Target, an HD-GYP domain-containing protein from unclassified Nitrospirota (possibly a single domain of it): MDGSIGHGKVVALLSFAVATMLGMSESDKRELLLASFLADIGKQIVPYHLLNRKGRLATGEFETVKKHALESAKILRTMGYDSEALTETVLHSHESYDGSGYPDGLAGEKIPIGARILVVMDAYDALTSWRPYREPWERHAAFDEIRRGAAKGMYDPKVVQALGSLLT

Starting nanobody, the binder: QVKLQQSGGGLVQPGGSLRLSCAASESIFRIGAMGWYRQAPGNQRELVATISIRGGTLYADSVKGRFTISRDNAKNTVYLQMNNLEPGDTAVYYCNLKRRLGEIGSFEYWGQGTQVTVSS

Predicted starting complex, target first:
């Protein structure tokens, strides 16, 4: 195929395959994909400069950033999406496996499996997508960067292992 | 500027115990995850244990059941209790304070390192 499947479709297919390898039900996989499109709906309430700022945030600024995850989950509920799997995945889609993420600082398997998958796949997508002033990474280079992140505790190693087996 | 001051460490025989401490200079400790990493000569720095701001813990498989991480938010201090030490635990241990905000807006601070040596 010369390019009839766009980059976003490839990432979605890989995400679905990873979810399958980790034993997610068909219903949960569909909710995972929906969550991937809806996870950041609440970002519009966070000032742009806080989302793009490097370095230390004051406590009040950090609480403002955390609000976007909470608002995304609230928006889904008001739209009638009351599935716990979907809303928990969206709420925790910014948690880091080592507990350094937000909003709740969940660590390890306390993070919903869908959120653990989304964190890895968002990283893969970001590395392999075209960006202004940066060429996309090749698949294996992107995966090597993700593997280094897993070694530092950023990602669930089982999710990374599943992705790796699909990219070989 | 956030400073992480480590203490503890030293030489111990196999089967022994050590306790590492890491004190943060500022209350930012309470809005980040704390962790311990180690680096043996010739190796990359690897995760040992982390503890989130809400007390959730994560351990490397090689240390589960032997090491315990804890935090004292009143003292801005994280601890690593290391029991039943093995020669493979010999490394420089680094305290870490970090917070992730997706791909943008994270911070990470490291302590100075503390040598732990396990030898007969």

The site centres on the target loop from H94 to G108, flanked by the R53 to A58 loop, helical F62 and the region around K152. Numbering is sequential along each chain, without an antibody scheme. All structures and effects on binding are a model's predictions, and nothing here is measured. Every mutation is in the binder, and each mutant is compared with the parent sequence, the best design so far.

## Mutant 1

What follows from R to G at position 54 (CDR2) and R to Y at position 99 (CDR3)?

Result: Affinity is expected to stay about the same, so the parent sequence stands. Binder G54 gives up a salt bridge with target D104, while Y99 leaves target F62 and only grazes nearby residues. The contacts do not explain why these losses are tolerated.

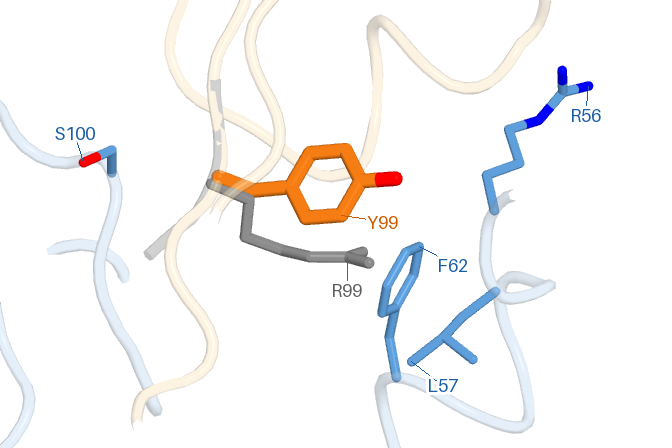
R to Y at position 99 near target R56, L57, F62 and S100, with the old side chain gray, the new one orange and target residues blue. These views use one predicted model apiece and draw its polar contacts as dashes; the discussion ignores those that don't recur across predictions.

## Mutant 2

How does the binder fare with I to E at position 28, R to L at 100, G to T at 102 and S to H at 106?

Result: This set is expected to reduce affinity and is dropped. The model cannot place the mutant reliably. Binder R100 lies against target S100 and M154 in the parent, while the other replaced residues hardly reach the target, but no mutation can be singled out.

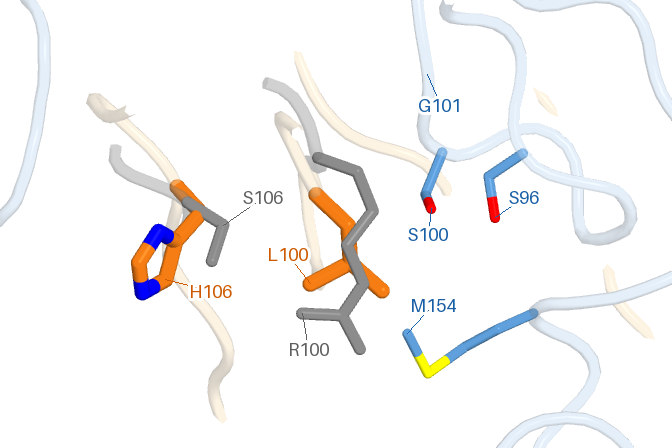
R to L at position 100 and S to H at 106, with target S96, S100, G101 and M154.

## Mutant 3

What about L to F at position 101, in CDR3?

Result: Little change in affinity is expected, and leucine stays. The ring keeps contact with target Y102 and trades F62 for V65, apparently an even exchange of hydrophobic partners.

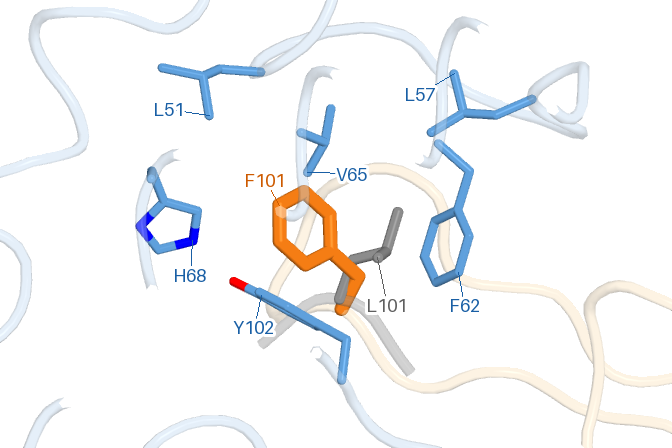
L to F at position 101, near target F62, V65 and Y102.

## Mutant 4

What does R to Q at position 99 do on its own?

Result: It is expected to enhance affinity, and the mutant becomes the parent sequence. Where arginine rests on target F62, glutamine hydrogen-bonds to the backbone of target S100 and G101. A shorter, neutral amide probably suits this exposed backbone.

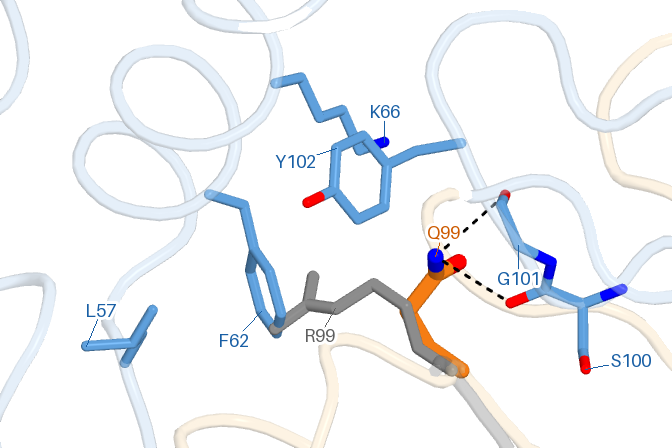
R to Q at position 99, near target F62, S100 and G101.

## Mutant 5

What comes of I to Q at position 28 (CDR1) with T to K at position 50 (CDR2)?

Result: The pair is expected to reduce affinity and is not kept. Binder Q28 gains a backbone hydrogen bond with target T59. Binder K50 forms a salt bridge with target D98, but threonine's bond to that residue's backbone disappears, as does binder K98's salt bridge. The lysines may compete for the same carboxylate.

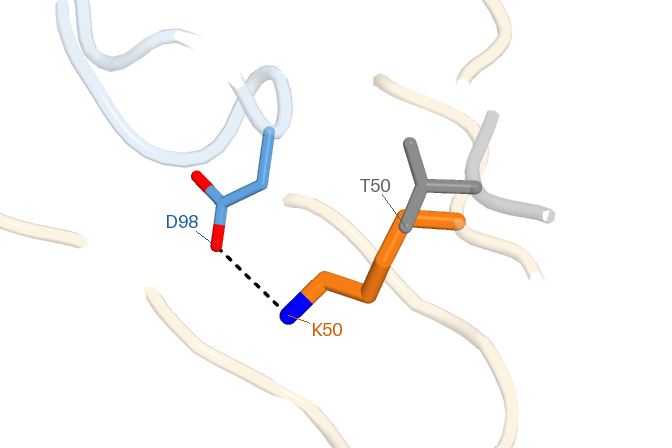
T to K at position 50, beside target D98.

## Mutant 6

How do G to S at position 56 (CDR2) and K to R at position 98 (CDR3) play out?

Result: Together they are expected to enhance affinity, and both enter the parent sequence. Binder S56 settles against target L106 and A107, where glycine offers almost nothing. Binder R98 retains the salt bridge with target D98. The pose also shifts, bringing binder R100 against target G101, so credit cannot be divided.

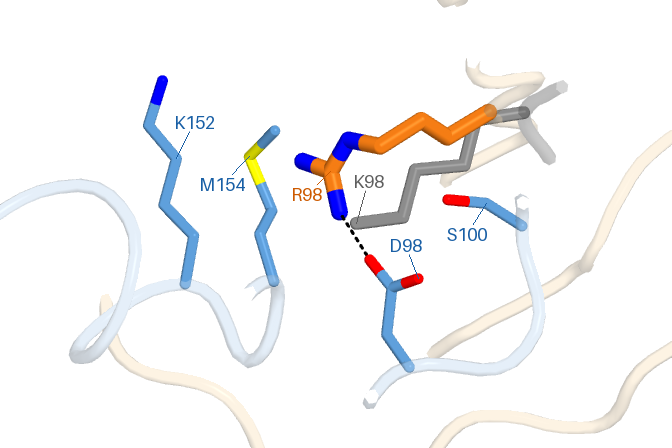
K to R at position 98, with target D98, S100, K152 and M154.

## Mutant 7

What happens with Q to V at position 99 and R to K at position 100?

Result: Expect sharply reduced affinity; the parent sequence stays. Valine has no amide to hydrogen-bond with the backbone of target S100. Binder K100 keeps its main-chain bond but loses arginine's reach to target H94, S96, G101 and V119. Binder E103 also loses its salt bridge with target R131, suggesting a wider disturbance of CDR3.

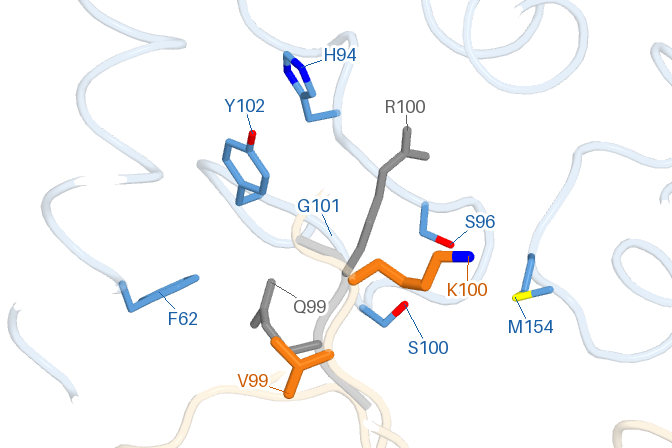
Q to V at position 99 and R to K at 100, near target F62, H94, S96 and S100.

## Mutant 8

What is the effect of R to S at position 54, R to L at 100, S to V at 106 and Y to W at 109?

Result: These are expected to reduce affinity greatly and are discarded. Binder S54 swaps the salt bridge with target D104 for backbone hydrogen bonds. Binder L100 falls short of target H94 and V119, V106 loses the main-chain bond with target R53, and W109 still only brushes target R56. Several losses may add up.

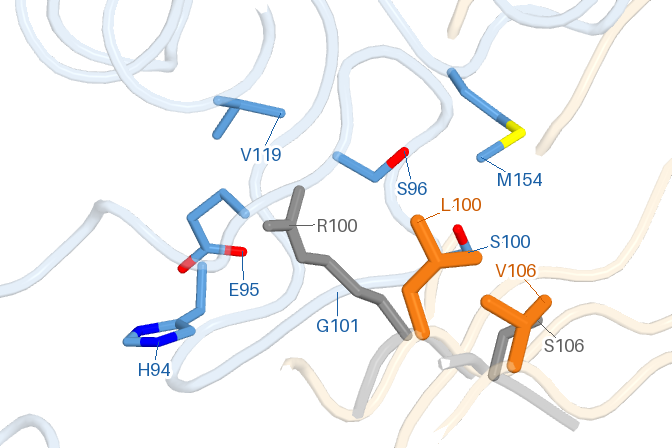
R to L at position 100 and S to V at 106, with target H94, S96, S100 and M154.

## Mutant 9

What does G to A at position 105, in CDR3, bring?

Result: Alanine is expected to reduce affinity, so glycine stays. Either residue only skims the target around L51 and R53, yet binder L101 loses its backbone hydrogen bond to target Y102. Glycine may permit a loop shape that alanine disfavors.

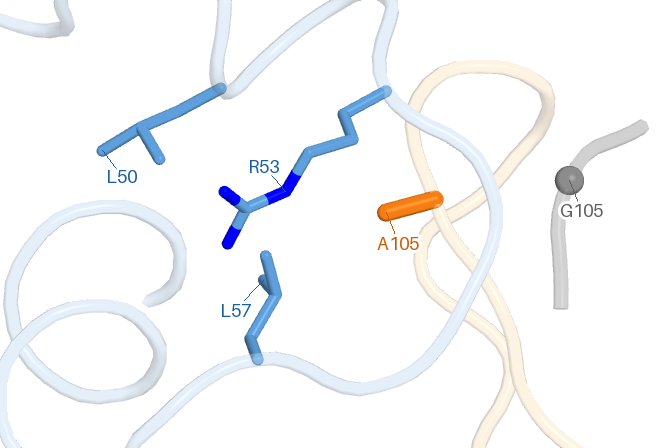
G to A at position 105 near target L50, R53 and L57, with the old binder laid onto the new pose.

## Mutant 10

Where do I to T at position 53, R to K at 54, G to D at 55 and R to K at 100 lead?

Result: The combination is expected to enhance affinity and becomes the parent sequence. Binder positions 53 and 55 make no lasting contact before or after, and K54 preserves the salt bridge with target D104. Binder K100 reaches target H94 and G101, while Q99 moves its hydrogen bond from target S100 to L57. The source of the gain is unclear, but lysine at 100 alone seems unlikely to explain mutant 7.

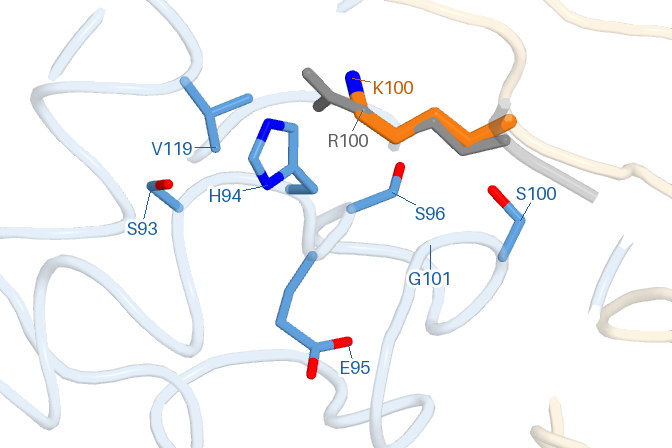
R to K at position 100, near target H94, S96, S100 and G101.

## Mutant 11

What about T to Y at position 50 with K to N at position 100?

Result: A large reduction in affinity is expected, and neither is kept. Binder Y50 touches target D98 without threonine's hydrogen bond. Binder N100 bonds to target S96 but no longer contacts H94 or G101. Both replacements tried at 50 are larger and lose the same bond, hinting that threonine fits best, though neither is tested alone.

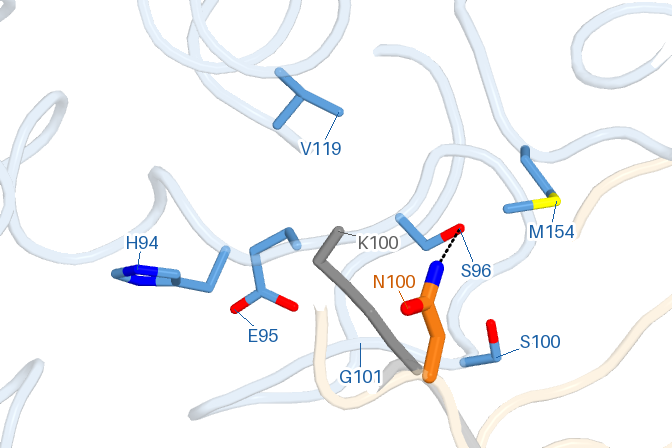
K to N at position 100, near target H94, S96, S100 and G101.

## Mutant 12

What follows from R to W at position 98 and F to D at position 107?

Result: They are expected to reduce affinity severely, with no trustworthy pose, and are dropped. Tryptophan cannot reproduce binder R98's salt bridge with target D98, and aspartate lacks the ring that binder F107 lays on target G55 and R56. Either loss could matter.

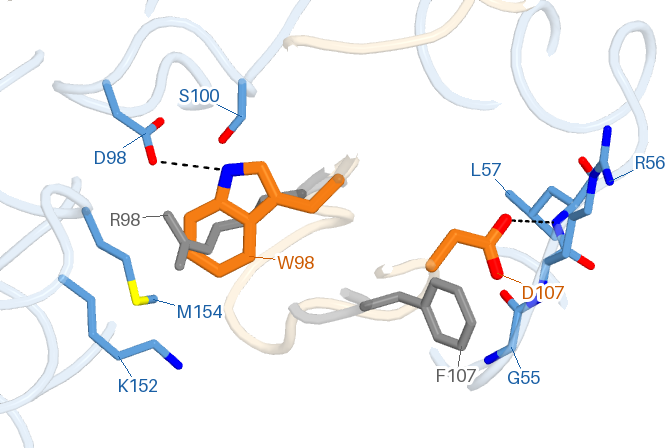
R to W at position 98 and F to D at 107, with target G55, R56, D98 and K152.

## Mutant 13

How does the binder respond to A to L at position 33 (CDR1) and S to D at position 56?

Result: Affinity is expected to fall steeply, so the parent sequence stands. Binder A33 sits against target G99 and S100, and S56 hydrogen-bonds to the backbone of target A107. Added bulk or charge may not fit there, but the mutant's pose is too uncertain to tell.

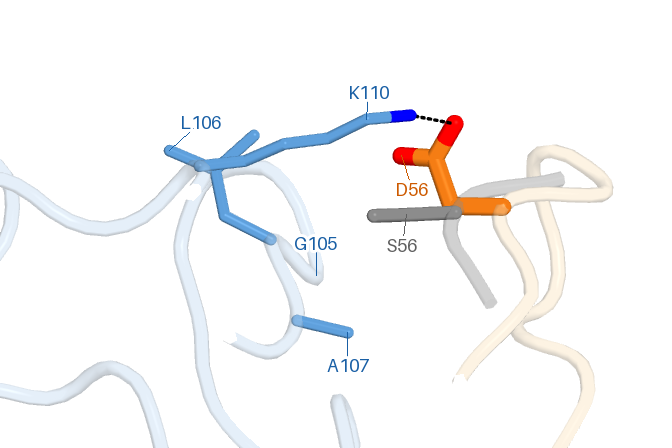
S to D at position 56, with target G105, L106, A107 and K110.

## Mutant 14

And A to G at position 33 with S to P at position 56?

Result: This pair is expected to reduce affinity greatly and is set aside, again without a reliable pose. Glycine removes the methyl facing target G99 and S100, while proline has no hydrogen-bond donor for target A107. These contacts may need a close fit, though either position could be responsible.

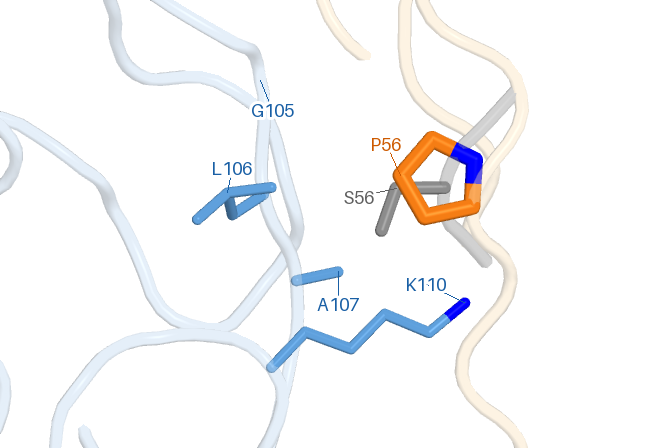
S to P at position 56, with target G105, L106, A107 and K110.

## Mutant 15

What comes of L to I at position 58, L to G at 101, S to T at 106 and F to P at 107?

Result: Much reduced affinity is expected, and none is kept. Binder I58 and P107 keep their predecessors' partners, with I58 adding target A107. However, binder G101 and T106 largely let go of target L57 and M154, and binder I104 leaves target A123 and L127. CDR3 probably loses its hydrophobic seating.

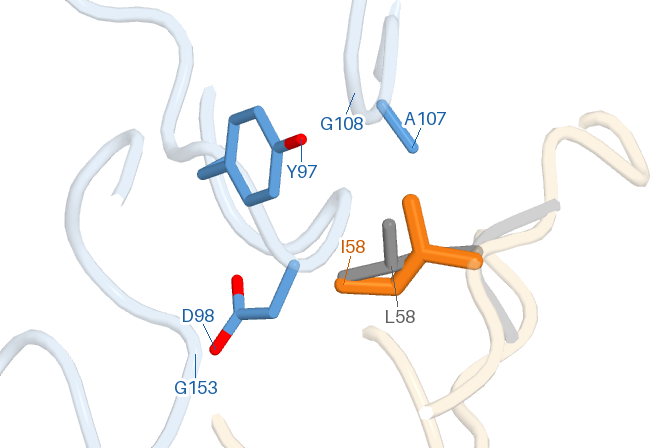
L to I at position 58, near target Y97, D98 and A107.

## What the target wants

The best design is mutant 10, which also carries the mutations of mutants 4 and 6. Its modelled interface is confident, and its predicted affinity is far above the start's.

Its sequence: QVKLQQSGGGLVQPGGSLRLSCAASESIFRIGAMGWYRQAPGNQRELVATISTKDSTLYADSVKGRFTISRDNAKNTVYLQMNNLEPGDTAVYYCNLRQKLGEIGSFEYWGQGTQVTVSS

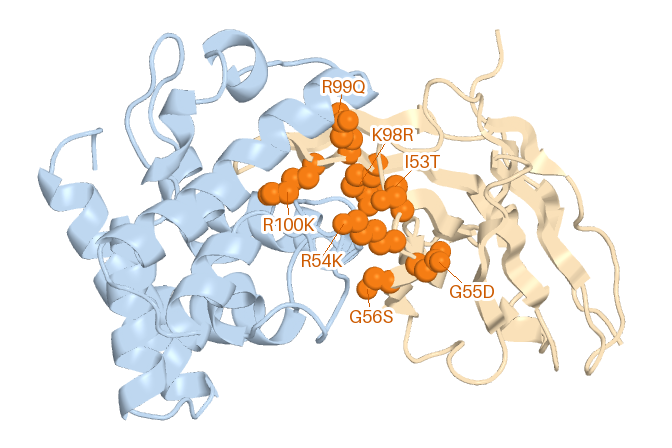
The whole final complex, target pale blue and binder pale orange, with side chains that differ from the start as orange spheres.

The predictions favor small binder residues along the target's central loop: A33 against G99 and S100, and T50, S52 and S56 hydrogen-bonding to its backbone. They favor a positive residue at binder position 98 for target D98, glutamine at 99 for exposed backbone, and a long basic side chain at 100 reaching target H94. Binder K54 pairs with target D104, though that salt bridge appears less essential.

Around this core, binder Y37 meets target K152, and the hydrophobic binder residues L58, L101, I104 and F107 cover target Y97, L57, L127 and R56, respectively.

The predictions disfavor alanine in place of binder G105. More tentatively, since these mutations come in groups, they argue against bulk at 50, valine at 99, shorter neutral residues at 100, removing the charge at 98 or the side chain at 101, and replacing A33 and S56 together.